Side-chain swaps in a nanobody against a PRD domain-containing protein

The starting design is a nanobody that rests mainly on helices of its target, a PRD domain-containing protein from Loigolactobacillus rennini. All structures and binding effects here come from prediction, and none from measurement.

Target: MTNDDIMASPDIKKMIADAKYPSRTKQVFNFTLIEMKKKQLRPTHTQLLVLANHLSEMVTRSNEHQQLTAVDPKLFDQVSRSAMEIAEKVTNKIGDLAESEKYVLSIHFEAAKQKA

Starting binder: QVQLQESGGGLVQAGGSLRLSCAASGRTFSLHVMGWFRQAPGKEREFVAAIFFFGIPTKYVDSVKGRFTISRDNSKNTVYLEMNSLKPEDTAVYYCGAPSYSGGGVDSPSAYRYWGQGTQVTVSS

Modelled complex:
Amino acid sequence: MTNDDIMASPDIKKMIADAKYPSRTKQVFNFTLIEMKKKQLRPTHTQLLVLANHLSEMVTRSNEHQQLTAVDPKLFDQVSRSAMEIAEKVTNKIGDLAESEKYVLSIHFEAAKQKA
Amino acid sequence: QVQLQESGGGLVQAGGSLRLSCAASGRTFSLHVMGWFRQAPGKEREFVAAIFFFGIPTKYVDSVKGRFTISRDNSKNTVYLEMNSLKPEDTAVYYCGAPSYSGGGVDSPSAYRYWGQGTQVTVSS
């Protein structure tokens, strides 16, 4: 399935359209799909819907200057380097986010490496 | 937007086991993390365990590590708490909770917006 096919999906389009900041969420989601493809991740449709919703919430926190409370990084020790690299790039693309955001986001990419 | 319903509580002798369930309905995409909390009479609601959407990571309060296991079945929108080697101090009303935002503060009741009605667990000595 191509990134264009994913972006055309009615469920994905609706999730993005219903976001508080649809344009920025769409931008971030597309960027994220490109980074996932570079790492040859093959997320399921359900994983993509969950990811789209999570990205919309990150965009909202960024735009509204909200900070996620800190998480213990040791909870995420088993997350692969490749999953954390994508999470860091996406978190930095969004900007103005607490460092804890990359840890929580990384589980989406780790799950996409494994059969869910 | 989210409704939670706990079940599986009861009376059990010390050393026994119980399995709690928390069925979620409504907008379940926002349930990137779910938590179990408990409240004994005269005490504040305290953290027990949390699990993220994909089954990992998990977090436990120290007093239950090795005895309790949190799990989730997303096809049933249900989170479980398997409680083994139960002790009288585990006696409490157990609540499942869901936050309205992702991440952070998973061990704080103030981070959770949606709660079930609670299920009573009583462990006799």
């Amino acid at each position: 399935m191509t990134n264009d096919d994913i972006m055309a999906s009615p469920d994905i389009k609706k999730m993005i359209a219903d976001a508080k900041y649809p344009s920025r969420t769409k931008q971030v989601f597309n960027f994220t799909l490109i980074e996932m493809k570079k790492k040859q991740l093959r997320p399921t449709h359900t994983q993509l819907l969950v990811l789209a919703n999570h990205l919309s919430e990150m965009v909202t926190r960024s735009n509204e200057h909200q900070q996620l409370t800190a998480v213990d990084p040791k909870l995420f020790d088993q997350v692969s380097r490749s999953a954390m690299e994508i999470a860091e790039k996406v978190t930095n693309k969004i900007g103005d986010l607490a460092e804890s955001e990359k840890y929580v986001l990384s589980i989406h990419f780790e799950a996409a490496k494994q059969k869910a | 937007q989210v409704q939670l319903q706990e079940s599986g509580g009861g009376l059990v002798q010390a050393g026994g086991s119980l399995r709690l369930s928390c069925a979620a309905s409504g907008r379940t995409f926002s349930l990137h993390v779910m938590g179990w909390f408990r409240q004994a009479p005269g005490k504040e609601r305290e953290f027990v365990a949390a699990i993220f959407f994909f089954g990992i990571p998990t977090k436990y309060v120290d007093s239950v590590k090795g005895r309790f296991t949190i799990s989730r079945d997303n096809s049933k929108n249900t989170v479980y708490l398997e409680m083994n080697s139960l002790k009288p101090e585990d006696t409490a009303v157990y609540y499942c909770g869901a936050p309205s935002y992702s991440g952070g503060g998973v061990d704080s009741p103030s981070a959770y917006r949606y709660w079930g009605q609670g299920t009573q667990v009583t462990v006799s000595s």

Numbering is sequential along each chain. In the binder's CDR1 loop, Phe29 lies against target Met15, Leu49 and Val50. In CDR2, Phe52, Phe53, Phe54, Pro57 and Lys59 cover a mostly nonpolar surface that includes target Val50, Leu75, Phe76 and Ile107. Each mutant is made from the current lead, the best design so far.

We begin with Lys59Tyr and Tyr101Glu. Binder Lys59 rests on target Leu75, while Tyr101, in CDR3, grazes target Glu57, Arg61 and Gln66. Basically, the pair pushes predicted binding sharply downward. No reliable pose emerges, and neither swap can be blamed alone.

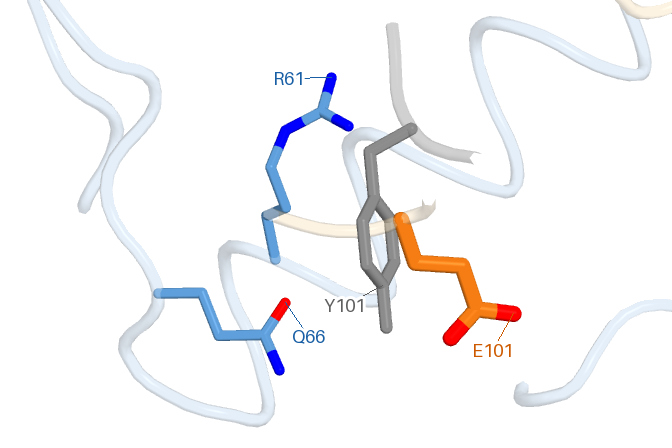
Tyr101Glu overlaid on the earlier pose near target Arg61 and Gln66, with the old side chain gray, the new one orange and target residues blue. The close-ups each come from a single predicted structure, whose polar contacts are dashed; a bond that most other predictions lack is treated as absent in the text.

Ile56Gly removes a CDR2 side chain that only brushes target Ile107. With it in place, the binder is predicted to underperform the current lead. Glycine makes no lasting contact, and target Ile107 trades binder Phe54 for Pro57. The branched isoleucine may help shape the loop.

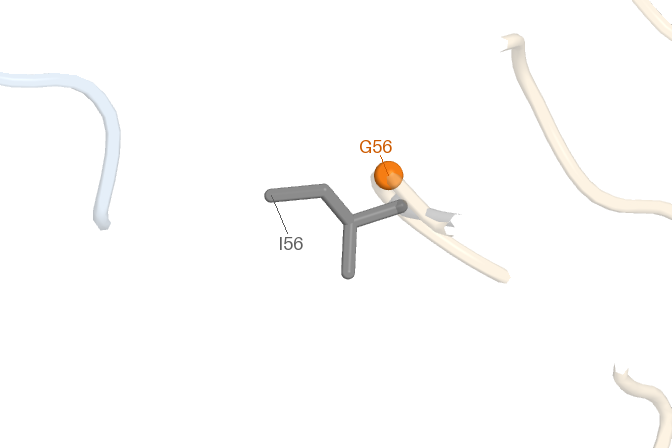
Ile56Gly in close-up.

Phe52Met replaces a ring that sits against target Phe76, Val104 and Ile107. This mutant is computed to be a much weaker binder than the current lead. Its placement is uncertain. Methionine is also nonpolar, so the patch probably favors the broad, rigid face of a ring.

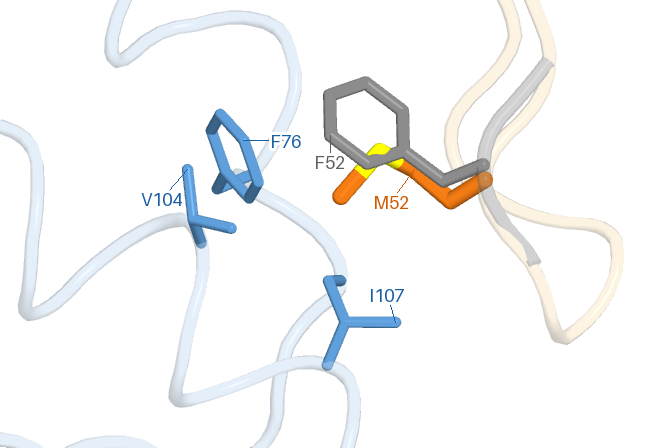
Phe52Met with target Phe76, Val104 and Ile107.

Arg27Met and Pro57Leu come together. Binder Arg27, in CDR1, lightly touches target Met15 and Asn53, and Pro57 lies on target Leu75 and Phe76. Were the binder to take on both, the expected result would be a large loss of binding. No dependable pose is found. Losing proline may loosen CDR2, though the swaps cannot be separated.

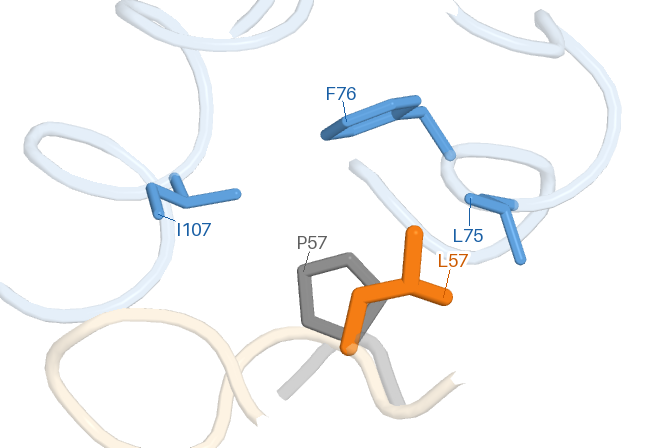
Pro57Leu overlaid on the earlier pose, with target Leu75, Phe76 and Ile107.

Ser100Thr alters a CDR3 residue with no stable target contact. With it installed, the binder is predicted to prove superior, and it becomes the current lead. Threonine just reaches target Thr69, which hardly explains the gain; its branching may steady the loop.

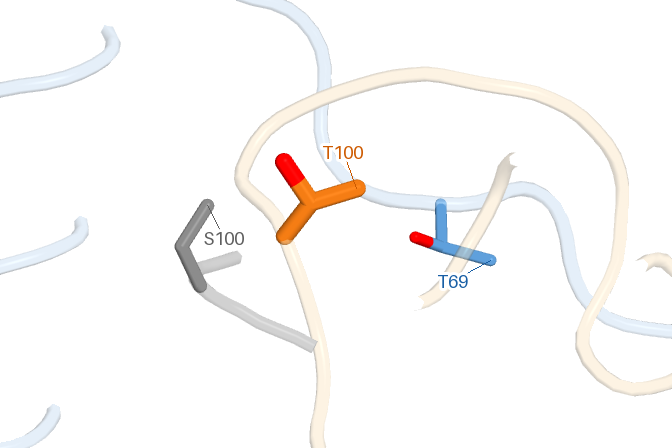
Ser100Thr near target Thr69, with the old binder overlaid on the new pose.

A change is made where the binder skims target Ile107: Ile56Lys. The computed outcome for binding is a steep decline. The mutant has no trustworthy pose. Taken with the glycine result, this suggests that CDR2 needs nonpolar support here, which a flexible, charged chain supplies poorly.

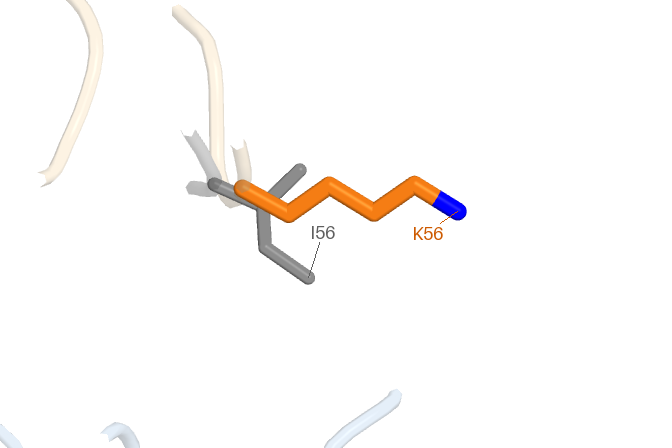
Ile56Lys in close-up.

Ser102Pro changes a CDR3 residue whose backbone hydrogen-bonds to that of target Gln67. Basically, the swap pushes modelled binding upward, and it is kept. Proline nestles against target Leu68 and Val104. Binder Tyr101 also settles on Leu68, while binder His32 leaves Val104 and hydrogen-bonds to target Glu57. The proline ring likely supplies nonpolar surface while stiffening the loop.

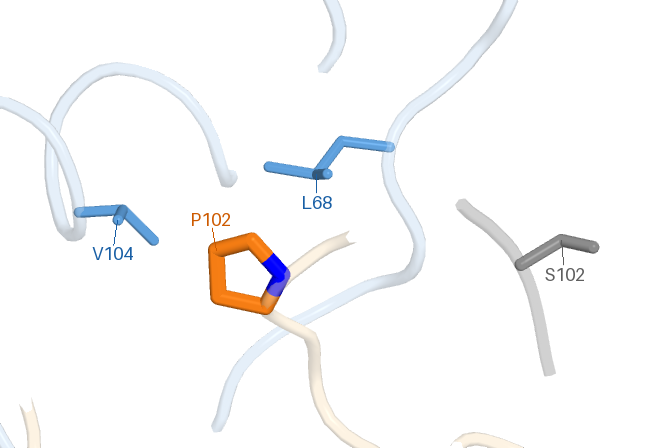
Ser102Pro with target Leu68 and Val104, the old binder overlaid on the new pose.

His32Tyr replaces the CDR1 histidine, which leans on target His54 and Glu57 and hydrogen-bonds to the latter. With tyrosine in place, the binder is expected to underperform the current lead. The new residue holds no steady contact, perhaps because its longer side chain cannot fit where histidine meets the carboxylate.

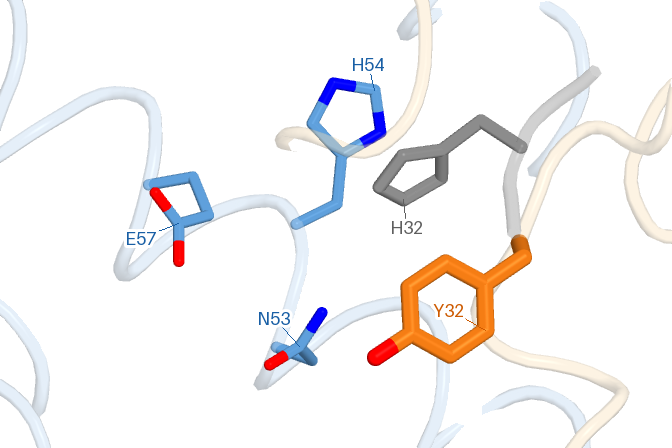
His32Tyr with target Asn53, His54 and Glu57.

Phe54Pro exchanges a ring lodged among target Gln47, Val50, Ile107, His108 and Ala111. This mutant is predicted to bind far more weakly than the current lead. It cannot be placed with confidence. Proline presumably leaves this space between helices unfilled and may also bend CDR2.

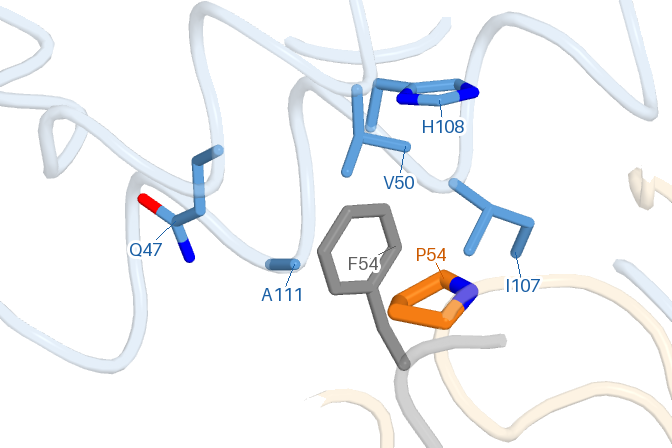
Phe54Pro with target Gln47, Val50, Ile107, His108 and Ala111.

Phe29Tyr adds a hydroxyl to a ring now resting on target Met15, Val50 and Asn53. Were the binder to take it on, the predicted result would be improved binding, so the swap is carried forward. Tyrosine keeps those neighbors and adds target Leu49. Binder Gly104 gains a backbone hydrogen bond with target Thr69, while binder Arg27 loses its bond to Asn53. The benefit may come from a small shift in how the whole binder sits.

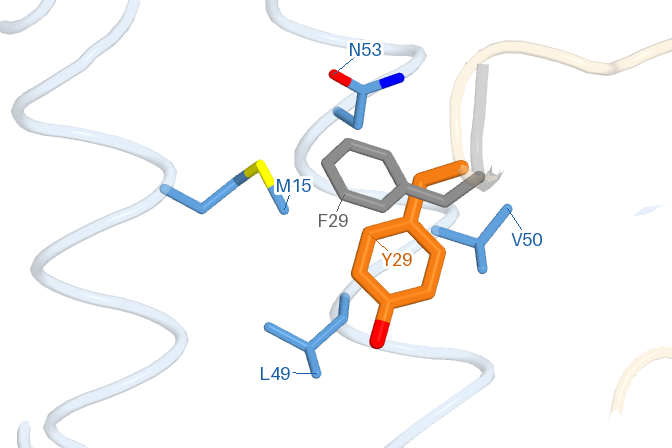
Phe29Tyr with target Met15, Leu49, Val50 and Asn53.

Phe54Gly removes the side chain spanning target Gln47, Val50, Ile107, His108 and Ala111. With glycine installed, the binder is expected to prove greatly inferior. Only a faint touch on Ala111 remains at this position, and binder Ser30 loses its hydrogen bonds to target Asn53 and Glu57. As with proline, the likely cause is the missing aromatic anchor.

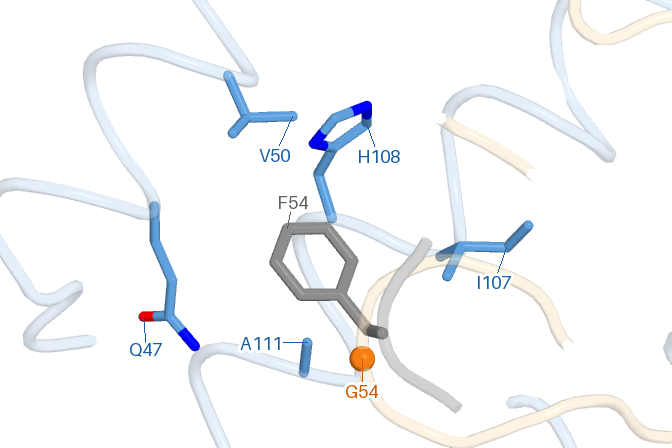
Phe54Gly with target Gln47, Val50, Ile107, His108 and Ala111.

A change is made where CDR3 presses on target Val104: Pro102Leu. The modelled outcome for binding is a decline. Leucine merely grazes target Thr69, suggesting that proline's shape matters more than nonpolar character alone.

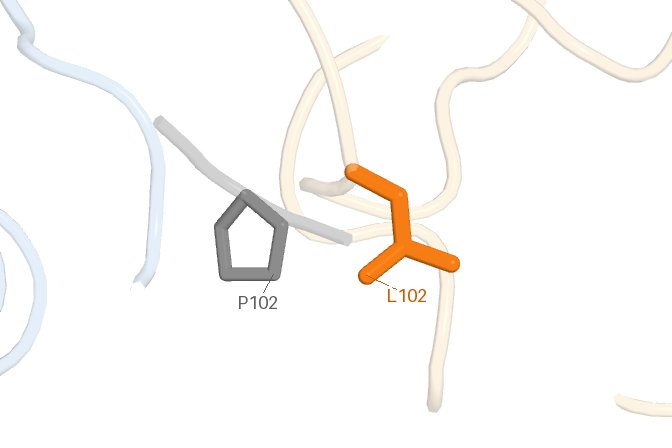
Pro102Leu, with the old binder overlaid on the new pose.

Phe52Ile and Phe54Pro change two CDR2 rings, the first against target Phe76 and Ile107, the second among target Gln47, Val50, Ile107, His108 and Ala111. Basically, the pair pushes predicted binding steeply downward. No convincing pose results. The swaps are not separated, but the loss fits the earlier removal of either ring.

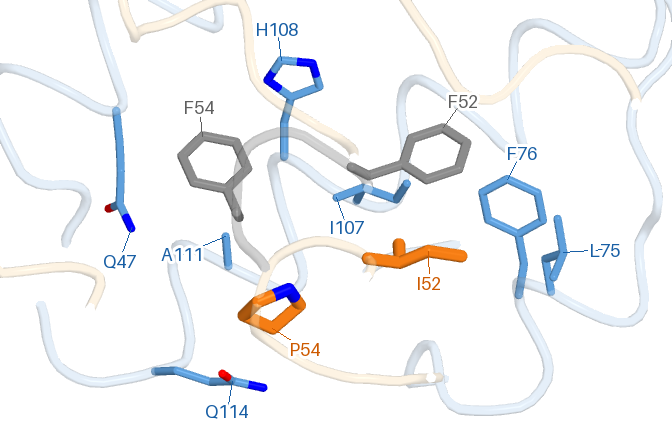
Phe52Ile and Phe54Pro with target Gln47, Phe76, Ile107, His108 and Ala111.

Pro102Asp is paired with Gly105Tyr in CDR3. The proline sits on target Val104, and the glycine brushes target Thr69 and Ala70. With both swaps in place, the binder is predicted to underperform the current lead. Binder Asp102 hydrogen-bonds to Thr69 and Tyr105 lies along target Ala70, Val71 and Asp72, but binder Gly104 loses its bond to Thr69. The new contacts may not repay the loss of that bond and the proline, though neither swap is tested alone.

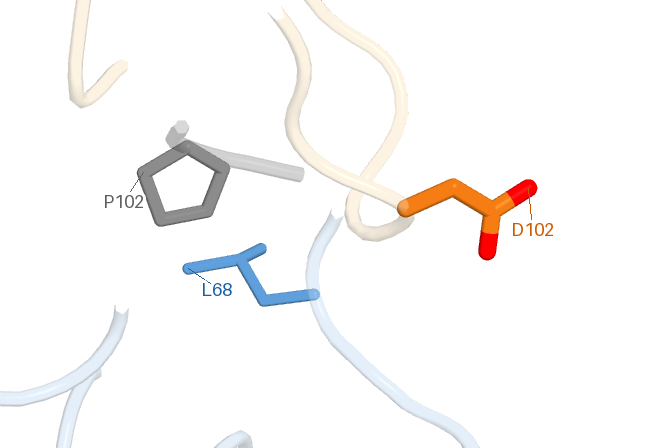
Pro102Asp near target Leu68, with the old binder overlaid on the new pose.

Ser30Pro replaces a CDR1 residue that hydrogen-bonds to target Asn53 and Glu57. This mutant is computed to be a much weaker binder than the current lead. Its pose is unresolved. Proline cannot donate hydrogen bonds, and its ring may distort the loop.

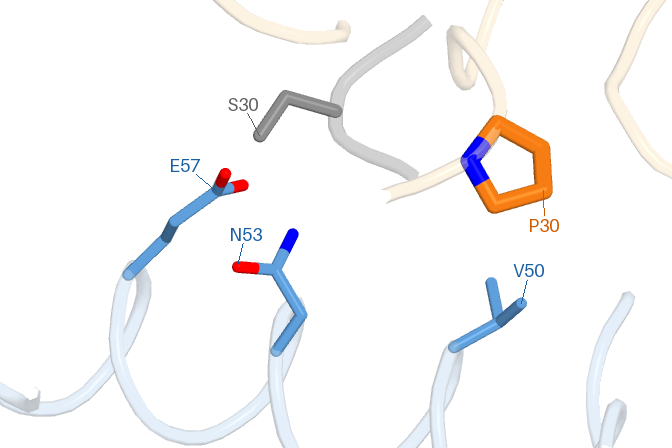
Ser30Pro overlaid on the earlier pose, with target Val50, Asn53 and Glu57.

Tyr101Asn and Val106Leu both fall in CDR3. The tyrosine skims target Arg61, Gln66 and Leu68, and the valine has no lasting contact. Were the binder to take on both, the expected result would be better binding, and this mutant becomes the current lead. Asparagine settles against Leu68, while the new leucine stays off the target. Binder Tyr29 leaves target Val50 and binder Ser30 loses its hydrogen bonds, so those bonds appear dispensable. The contacts do not clearly explain the gain, and neither swap earns sole credit.

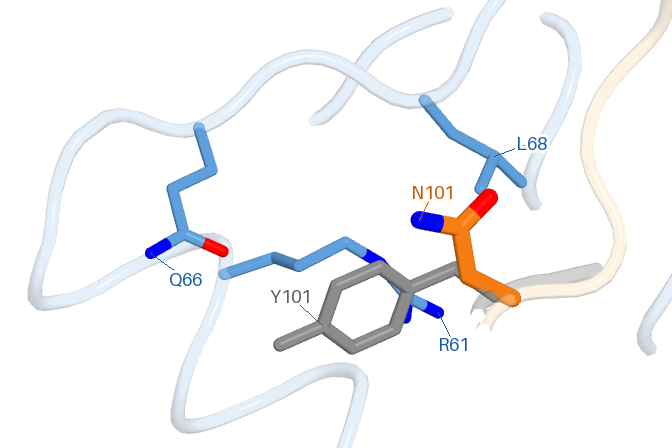
Tyr101Asn with target Arg61, Gln66 and Leu68.

Pro57Trp changes the CDR2 residue lying on target Leu75 and Phe76. With tryptophan installed, the binder is predicted to prove markedly inferior. The indole reaches target Gln78, Val79, Ile107 and Glu110. Binder Phe53 takes over target Ile107 and His108 from Phe54, and binder His32 loses its bond to target Glu57. The added bulk probably shifts the loop out of its favored seat.

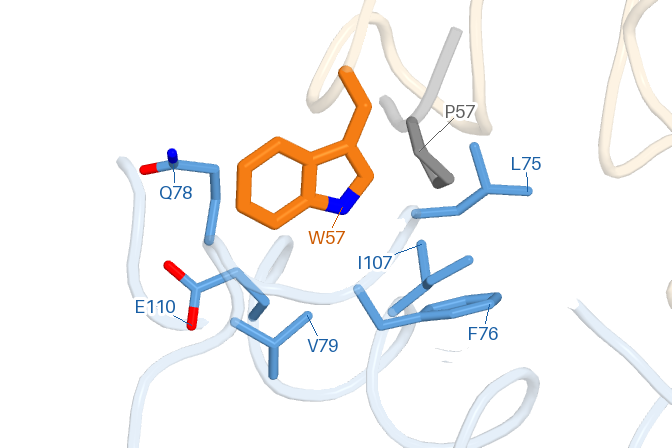
Pro57Trp with target Leu75, Phe76, Gln78, Val79, Ile107 and Glu110.

The best design carries Phe29Tyr, Ser100Thr, Tyr101Asn, Ser102Pro and Val106Leu. It is predicted to bind far better than the start, with a confidently modelled interface.

Final binder: QVQLQESGGGLVQAGGSLRLSCAASGRTYSLHVMGWFRQAPGKEREFVAAIFFFGIPTKYVDSVKGRFTISRDNSKNTVYLEMNSLKPEDTAVYYCGAPTNPGGGLDSPSAYRYWGQGTQVTVSS

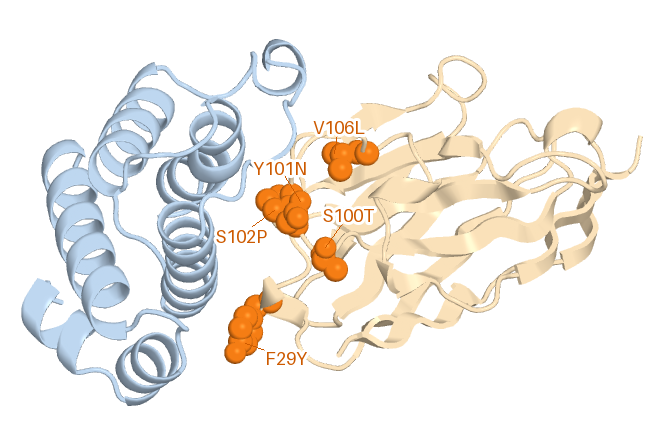
The final complex, with the target pale blue, the binder pale orange and side chains that differ from the start as orange spheres.

The predictions favor a binder whose CDR2 carries the nonpolar core of the interface: Phe52 against target Phe76 and Ile107, Phe54 among target Val50, Ile107, His108 and Ala111, and a compact Pro57 on target Leu75 and Phe76, with Ile56 alongside. In CDR1 they favor Tyr29 on target Met15 and Asn53, and His32 hydrogen-bonding to target His54 and Glu57. In CDR3 they favor Thr100, a rigid Pro102 against target Leu68 and Val104, and Asn101 together with Leu106, while the Gly104 backbone pairs with target Thr69. They disfavor removing the aromatic rings at binder positions 52 and 54, replacing the prolines at 57 and 102, and placing glycine or lysine at 56, tyrosine at 32 or proline at 30.